Biochemist: The target is ferredoxin:thioredoxin reductase: MDAQELYEQLKKIQEARGYRFNADMSLTMPLMRSLLANRERYGYMACPCRLASGTFDSDRDIICPCEYRDADLDEFGSCFCGLYVTDEWNKNPELRTTVPERRPPEKLLAALGKK

The starting nanobody, numbered sequentially along its chain, is: EVQLVESGGGVVQPGGSLRLSCAASGFIPGPPMSYWYRQAAGIERELIASILLFDIKLYVKSVKGRFTISRDNSENTMYLQMNSLRAEDTGLYYCAKSLTANLDDLDEVPDDLDYWGQGTLVTVSS

Co-folded model of the target and the binder:
Amino acid sequence: MDAQELYEQLKKIQEARGYRFNADMSLTMPLMRSLLANRERYGYMACPCRLASGTFDSDRDIICPCEYRDADLDEFGSCFCGLYVTDEWNKNPELRTTVPERRPPEKLLAALGKK
Amino acid sequence: EVQLVESGGGVVQPGGSLRLSCAASGFIPGPPMSYWYRQAAGIERELIASILLFDIKLYVKSVKGRFTISRDNSENTMYLQMNSLRAEDTGLYYCAKSLTANLDDLDEVPDDLDYWGQGTLVTVSS
Repeated sequence: MDAQELYEQLKKIQEARGYRFNADMSLTMPLMRSLLANRERYGYMACPCRLASGTFDSDRDIICPCEYRDADLDEFGSCFCGLYVTDEWNKNPELRTTVPERRPPEKLLAALGKK
Repeated sequence: EVQLVESGGGVVQPGGSLRLSCAASGFIPGPPMSYWYRQAAGIERELIASILLFDIKLYVKSVKGRFTISRDNSENTMYLQMNSLRAEDTGLYYCAKSLTANLDDLDEVPDDLDYWGQGTLVTVSS
């Protein structure tokens, strides 16, 4: 499966549930490629913008779509990695801001410890 | 297209200081993790400092205690404060950022990150 096929599959499922993808394909396609690379690397599609620990139990909160997606969409109009966005975010470049990390810092320290 | 722009390089005597800046020309999504690399003539580019989420900072041994990576709250500008400079610090200094995160990005070997600056030259000489 390549990035375009993954995007089309996810689009069918996620748009039916009311989600939207970042319309900038120069960002969305690299993120799709990174999801596929993570699936090969770990056996699951860990968030492309987070340092995954590499164990399912430790990473379950950041398997895309991550457990933080809805809160970040509601508060900032974008998930942490910028893959899922609101329609308003897509239409309005002025709404595009850095999404702060909602994940507890202990998870980052654990991933760094395994390096 | 969004680009990273380094500034602050120059000529300085041994023991001197320089402060490098790295500014993004626009919004770059992705994790707020950024890197400084340097390249001496005829040598591969080497990672020297990283700044991660929660302002966790990592340094290679050759610069630890002398260099300090930092960033502003906007996360659009990153800095490298270089103190106690030595002749072996001479080289081209690049800032870099990735759209994605991978533990391998923290290795000292060159990496294929998504955004690179053009570099700013630091020359440490009498």

All structures and outcomes here are predictions, with no experiment behind them.

Does F54I, in the binder's CDR2, retain less affinity than the starting template?

Structural biologist: Yes, it is predicted to retain less. F54 lies against target E101, P105 and L108, whereas the mutant cannot be placed reliably. Isoleucine is still hydrophobic, but it branches close to the backbone and may fit that patch less well than the ring.

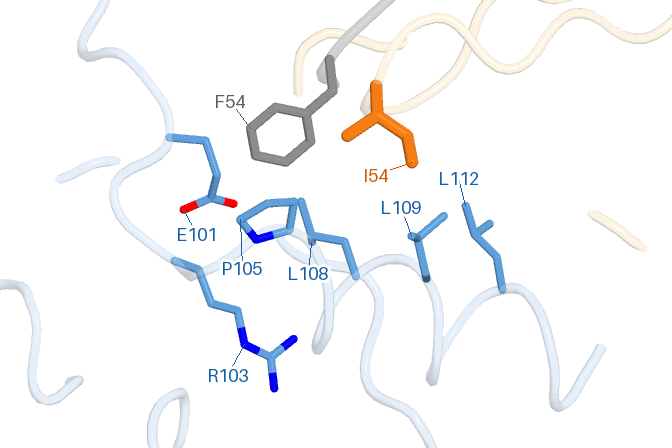
F54I near target E101, P105 and L108, with the old side chain gray, the new one orange and target residues blue. These views use one predicted model apiece and draw its polar contacts as dashes; some don't hold up in repeat predictions, and the text doesn't count them.

Biochemist: Is binding preserved, improved or reduced following N102V in CDR3?

Structural biologist: Reduced, in the prediction. N102 only grazes target R41 and L51, yet valine leaves the binding mode uncertain. Such light contacts explain little, though a polar amide may be a better neighbour for arginine.

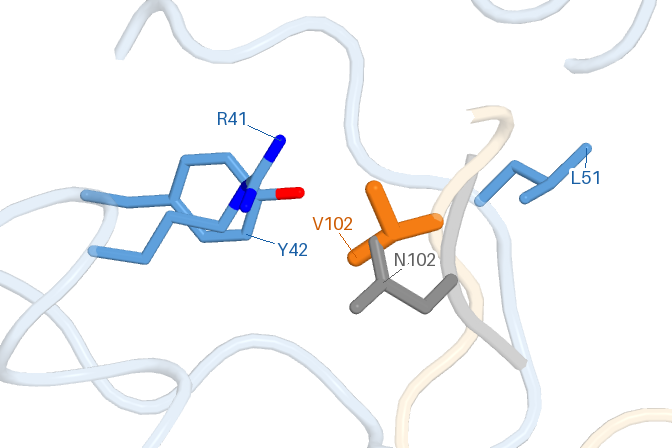
N102V beside target R41, Y42 and L51.

Biochemist: Is F54L+I56L+L106S a stronger binder than the template?

Structural biologist: No, it is predicted to be far weaker. In CDR2, F54 and I56 together cover target P105, L108 and L112, while L106 in CDR3 leans on target K115. The mutant has no dependable placement. Reshaping two hydrophobic side chains and making a third small and polar probably erodes the packing, but their effects cannot be separated.

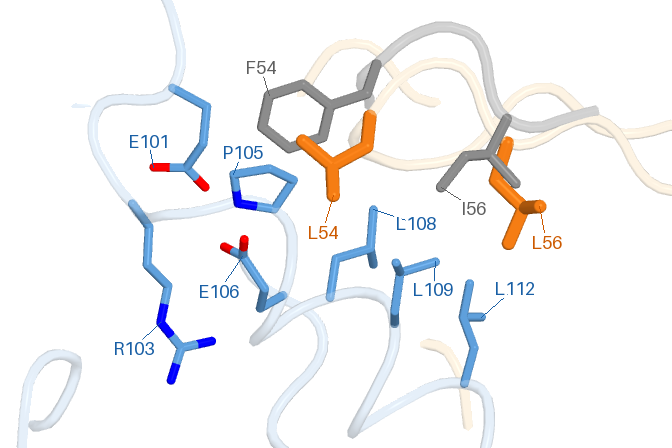
F54L+I56L laid onto the template's pose, near target P105, L108 and L112.

Biochemist: Does G30R+L52D+L103V, with one change in each CDR, raise, lower or preserve binding?

Structural biologist: It lowers predicted binding sharply, and no convincing complex emerges. Binder G30 skims target C49 and C81, binder L52 meets target L112, and binder L103 sits among target L51, A111 and K115. Bulk at 30, charge at 52 or shorter reach at 103 could each be responsible.

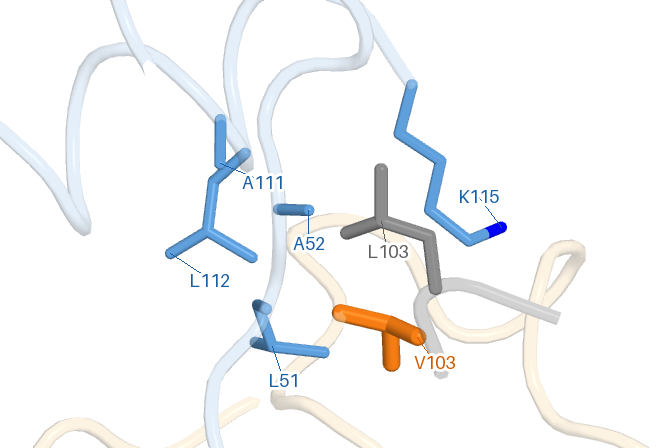
L103V laid onto the template's pose, among target L51, A111 and K115.

Biochemist: How does I56V alone rate: better binder, worse or equivalent?

Structural biologist: A far worse binder, as modelled. I56 rests on L108 and L112 of a target helix, and with valine the nanobody finds no clear position. Only one methyl group's worth of length is lost, which suggests that this contact depends on reach.

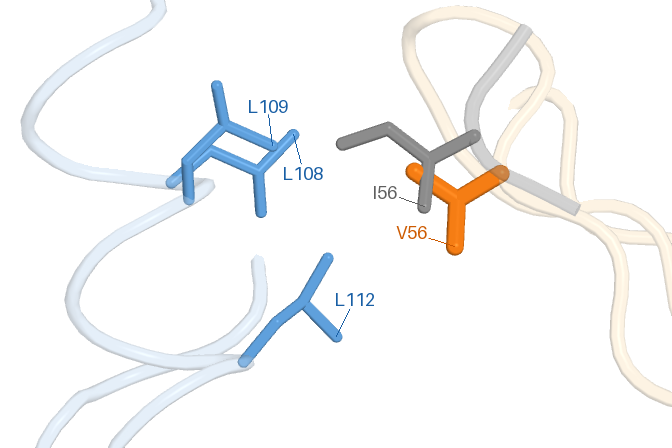
I56V facing target L108, L109 and L112.

Biochemist: Is L53P, also in CDR2, worse at binding than the template?

Structural biologist: No, it is predicted to be better, and it becomes the template. Leucine touches target E101, whereas proline meets target L108. Binder I56 also gains target L109, although binder T100 loses target S34. Proline restricts the backbone and may hold CDR2 against the helix's leucines.

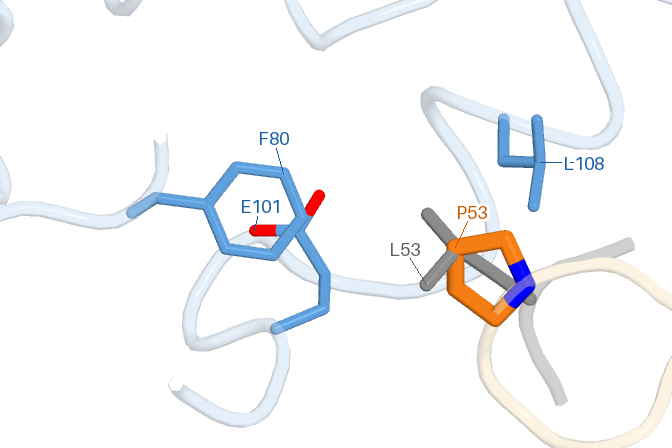
L53P with target F80, E101 and L108.

Biochemist: Does P32F+L58Y+D107Q retain less affinity than this template?

Structural biologist: Yes, far less is predicted. Position 32 in CDR1 trades target F80 for T98, position 58 in CDR2 loses a faint touch on target L112, and position 107 in CDR3 gives up its salt bridge to target K115. The nanobody shifts, and its L52 and I56 lose contacts with the helix's leucines. The bulky rings and the missing charge could all contribute.

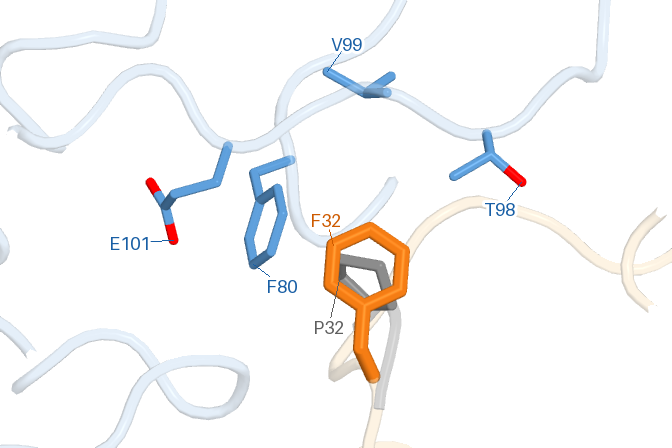
P32F near target F80 and T98.

Biochemist: Following P31A in CDR1, is binding preserved, improved or reduced?

Structural biologist: Predicted binding is reduced. P31 contacts target C49, while alanine has no lasting partner. Binder G30 gains a backbone hydrogen bond to target F80, and new packing appears at target W89 and S34, but binder I56 loses target L109. Apparently the gains do not cover the losses.

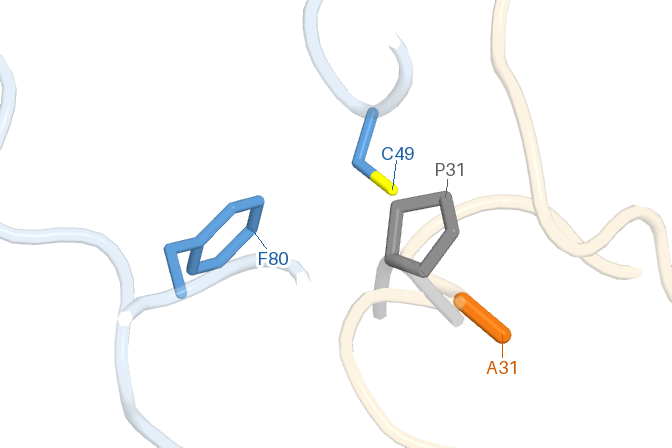
P31A beside target C49 and F80.

Biochemist: Does F27D, in the same loop, make a stronger binder?

Structural biologist: No, a much weaker one is expected. F27 lies along target R96 and T97, and the mutant has no trustworthy placement. Aspartate might seem a natural partner for arginine, but it probably cannot replace the ring's broad packing surface.

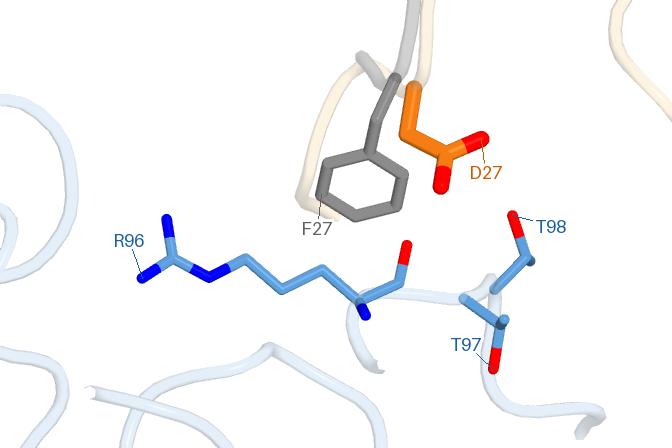
F27D near target R96, T97 and T98.

Biochemist: Does P53L+F54G+T100I raise, lower or preserve binding?

Structural biologist: It greatly lowers computed binding, leaving the complex ill defined. In the template, binder P53 touches target L108, F54 covers target E101 and P105, and T100 in CDR3 meets target P48. Removing proline and the ring while adding flexible glycine plausibly loosens CDR2, though T100I may also matter.

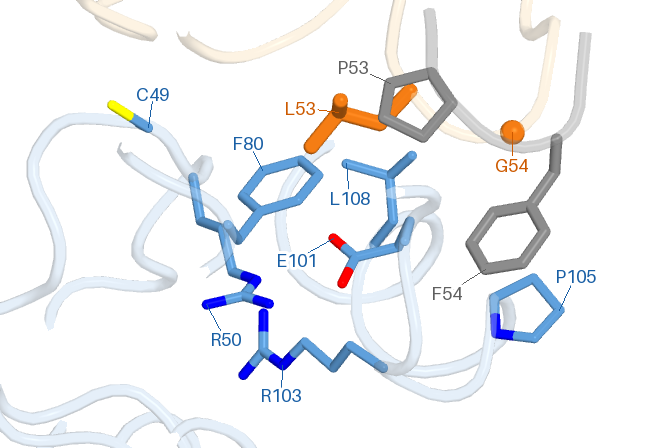
P53L+F54G with target E101, P105 and L108.

Biochemist: Is G30P+P31A+L99M a better binder, worse or equivalent?

Structural biologist: Better, by prediction, and it is the new template. The nanobody repositions. Binder position 30, previously without a stable partner, now sets its proline against target C49, F80 and C81, while A31 keeps only a trace of the C49 contact. In CDR3, position 99 moves from target P30 to target P48 and C49. Binder P32 exchanges target F80 for C49 and R50. Together, the changes seem to gather nonpolar side chains around the target's cysteine-bearing loops.

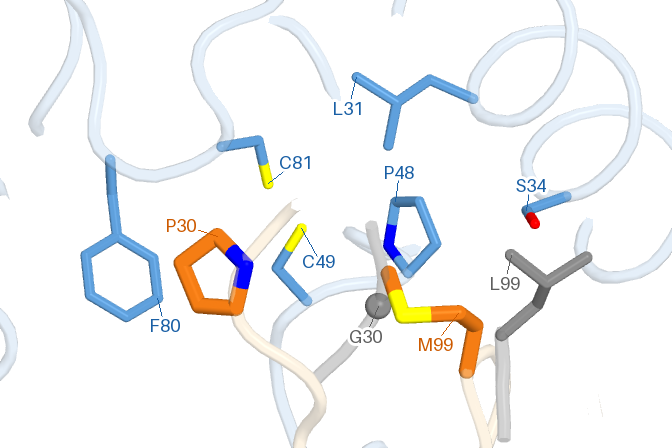
L99M and G30P near target P48, C49, F80 and C81, with the old binder laid onto the new pose.

Biochemist: Is the reversion M99L worse at binding than that template?

Structural biologist: Yes, it is modelled as worse. Leucine keeps target P48 but loses C49. This isolates a contribution from methionine, whose longer, unbranched chain probably reaches both residues more easily.

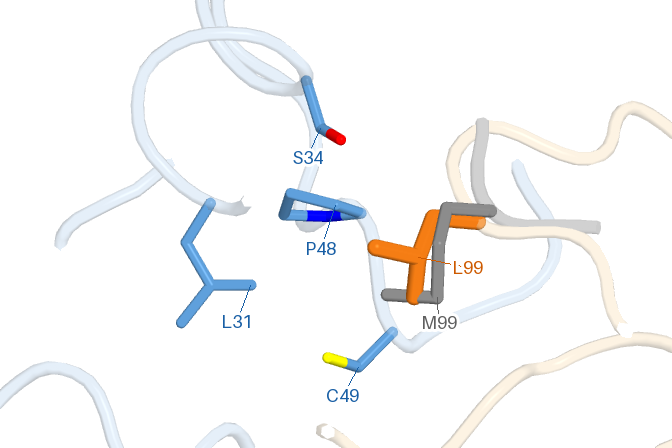
M99L beside target P48 and C49.

Biochemist: Does F27R+F54L+N102S retain less affinity?

Structural biologist: No, its predicted affinity is about the same, and the template stays. Binder R27 keeps the ring's contact with target L27, despite approaching the like charge of target R96. L54 gives up target E101, R103 and P104, but holds P105 and L108 and adds L109. S102 loses packing against target R41 yet preserves the hydrogen bond to target Y42. Each replacement does part of the old job, which may explain the tolerance.

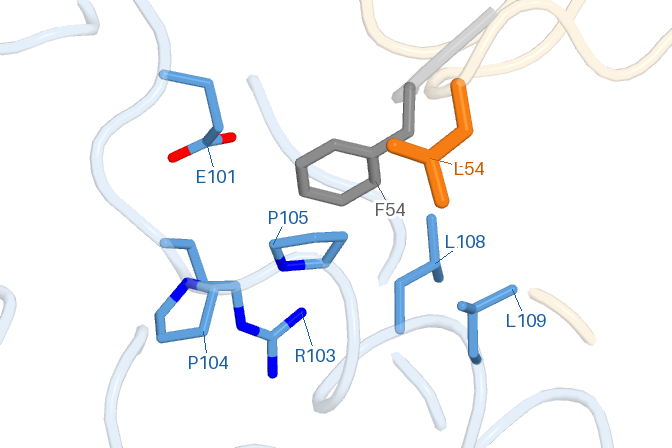
F54L against target P105, L108 and L109.

Biochemist: Is binding preserved, improved or reduced with F54W+T100Y+Y115F?

Structural biologist: Greatly reduced, according to the prediction. Binder T100 nestles against target S34 and N38, with hydrogen bonds involving the backbone to target R41 and P48. Tyrosine contacts only target A37. W54 keeps just target P105 and L108, and binder position 115 in CDR3 loses a glancing contact with target P30. The larger rings may not fit, but neither is tested alone.

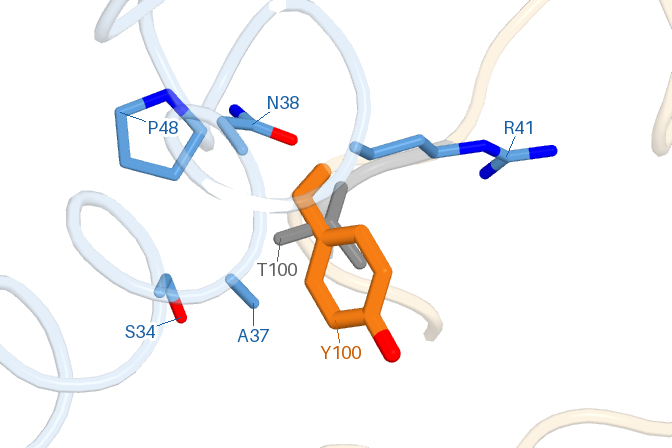
T100Y among target S34, A37, N38, R41 and P48.

Biochemist: Is P32V stronger than the template?

Structural biologist: No, it is computed to be far weaker. Binder P32 fits along the target loop from P48 to L51, and valine yields no reliable arrangement. Since the two are similar in size, proline's ring shape or backbone restraint is probably what counts.

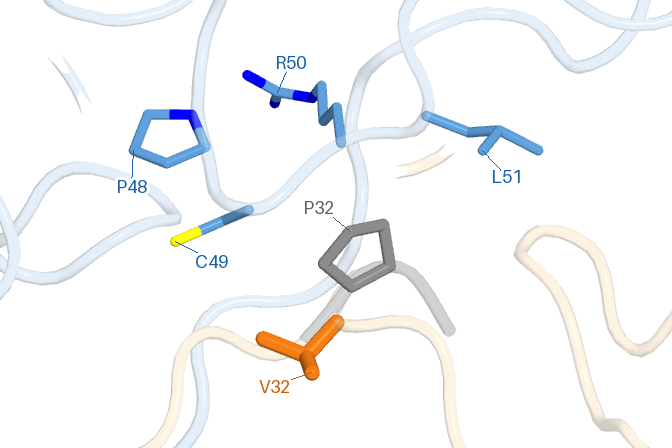
P32V laid onto the template's pose, beside target P48, C49, R50 and L51.

Biochemist: Does P30G+P53L+M99L raise, lower or preserve binding?

Structural biologist: It lowers modelled binding. These reversions shift the nanobody. Binder G30 exchanges packing against target C49, F80 and C81 for a backbone hydrogen bond to F80. L53 leaves target L51 and L108 for F80 and E101, and L99 leaves target P48 and C49 for target L27 and P30. Binder P32 also loses target R50 and L51, suggesting a looser grip on that loop.

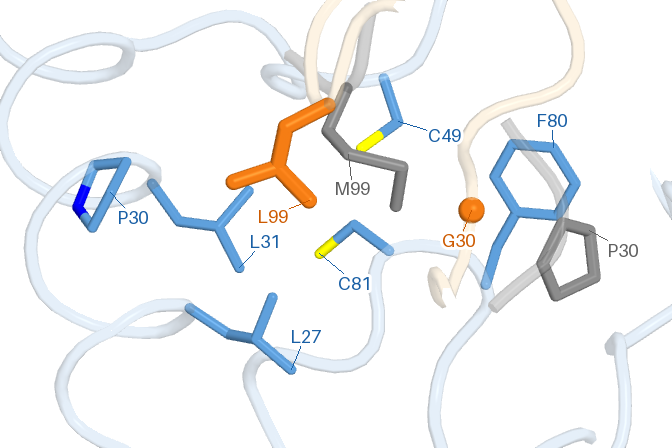
M99L and P30G near target L27, P30, C49 and F80, with the old binder laid onto the new pose.

Biochemist: How would you evaluate T100N: better, worse or equivalent?

Structural biologist: It is a better predicted binder and becomes the template. Asparagine keeps threonine's packing against target S34 and N38 and the backbone bond to target P48. It adds hydrogen bonds to N38 and to both the side chain and backbone of S34. An amide can both donate and accept, which likely suits this polar helix face. That apparently outweighs losing the bond to target R41, along with the contacts of binder M33 with target L51 and binder P53 with target L108.

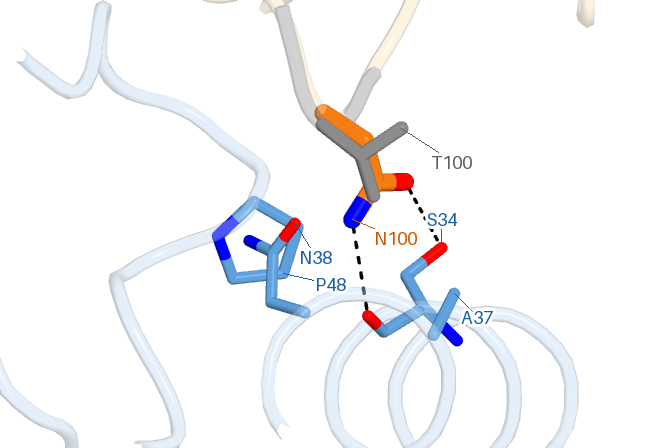
T100N with target S34, N38 and P48.

Biochemist: Is L103E+D104A+D105S, in CDR3, worse at binding?

Structural biologist: Yes, far worse in the prediction. Binder L103 sits among target L51, S53, L108, A111, L112 and K115, with a backbone bond to target A52. Binder D104 and D105 form salt bridges with target K115 and R41, respectively. In the mutant the nanobody moves, E103 pairs with R41 instead, and A104 and S105 disengage. One new ion pair probably cannot replace both bridges and a hydrophobic anchor.

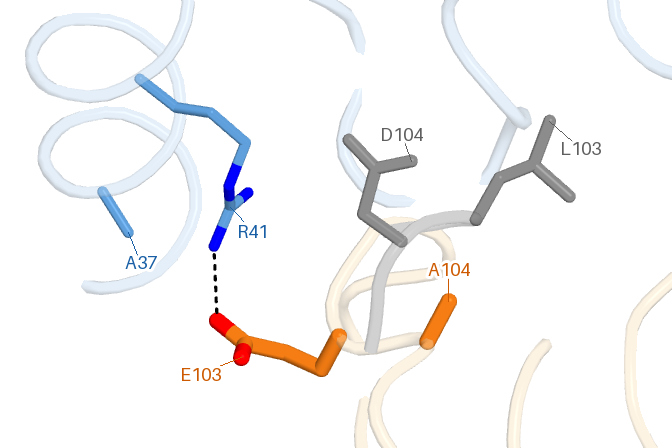
L103E+D104A near target A37 and R41, with the old binder laid onto the new pose.

Biochemist: Which design comes out best overall?

Structural biologist: The one carrying G30P+P31A+L53P+L99M+T100N. It is predicted to bind far better than the start, with a confidently modelled interface: EVQLVESGGGVVQPGGSLRLSCAASGFIPPAPMSYWYRQAAGIERELIASILPFDIKLYVKSVKGRFTISRDNSENTMYLQMNSLRAEDTGLYYCAKSMNANLDDLDEVPDDLDYWGQGTLVTVSS

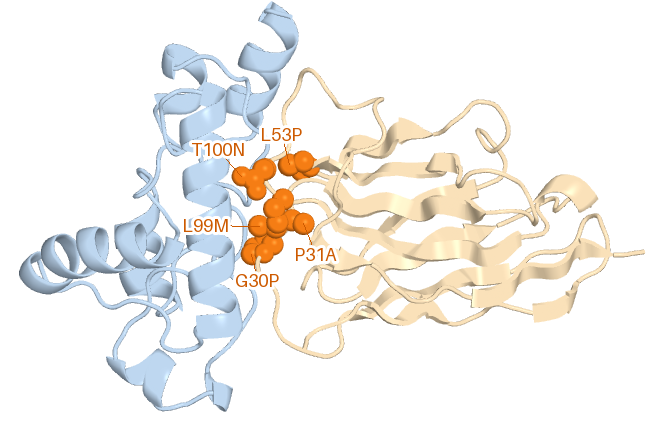
The whole final complex, with the target pale blue, the binder pale orange and side chains that differ from the start as orange spheres.

Biochemist: What does this target want from a binder?

Structural biologist: The predictions favor close nonpolar packing around the target's P48 to L51 loop, supplied by binder prolines at 30, 32 and 53 and methionine at 99. Alanine at 31 comes along, but is unfavorable alone. Toward the target's leucine-rich helix, they favor leucine at binder 103 and phenylalanine at 54, where leucine is tolerated in one combination.

Polar contacts complete the interface. Binder N100 bonds to target S34 and N38, a small hydrogen-bonding side chain at 102 meets target Y42, and aspartates at 104 and 105 pair with target K115 and R41. The evidence for those aspartates and for positions 30 and 103 comes from contacts and combined changes.

The predictions disfavor valine at binder 32 and, in the earlier templates, valine at 56 or 102, isoleucine at 54 and aspartate at 27. They also argue against combinations that put larger rings at 32, 54 or 100, or charge in place of the leucines at 52 and 103.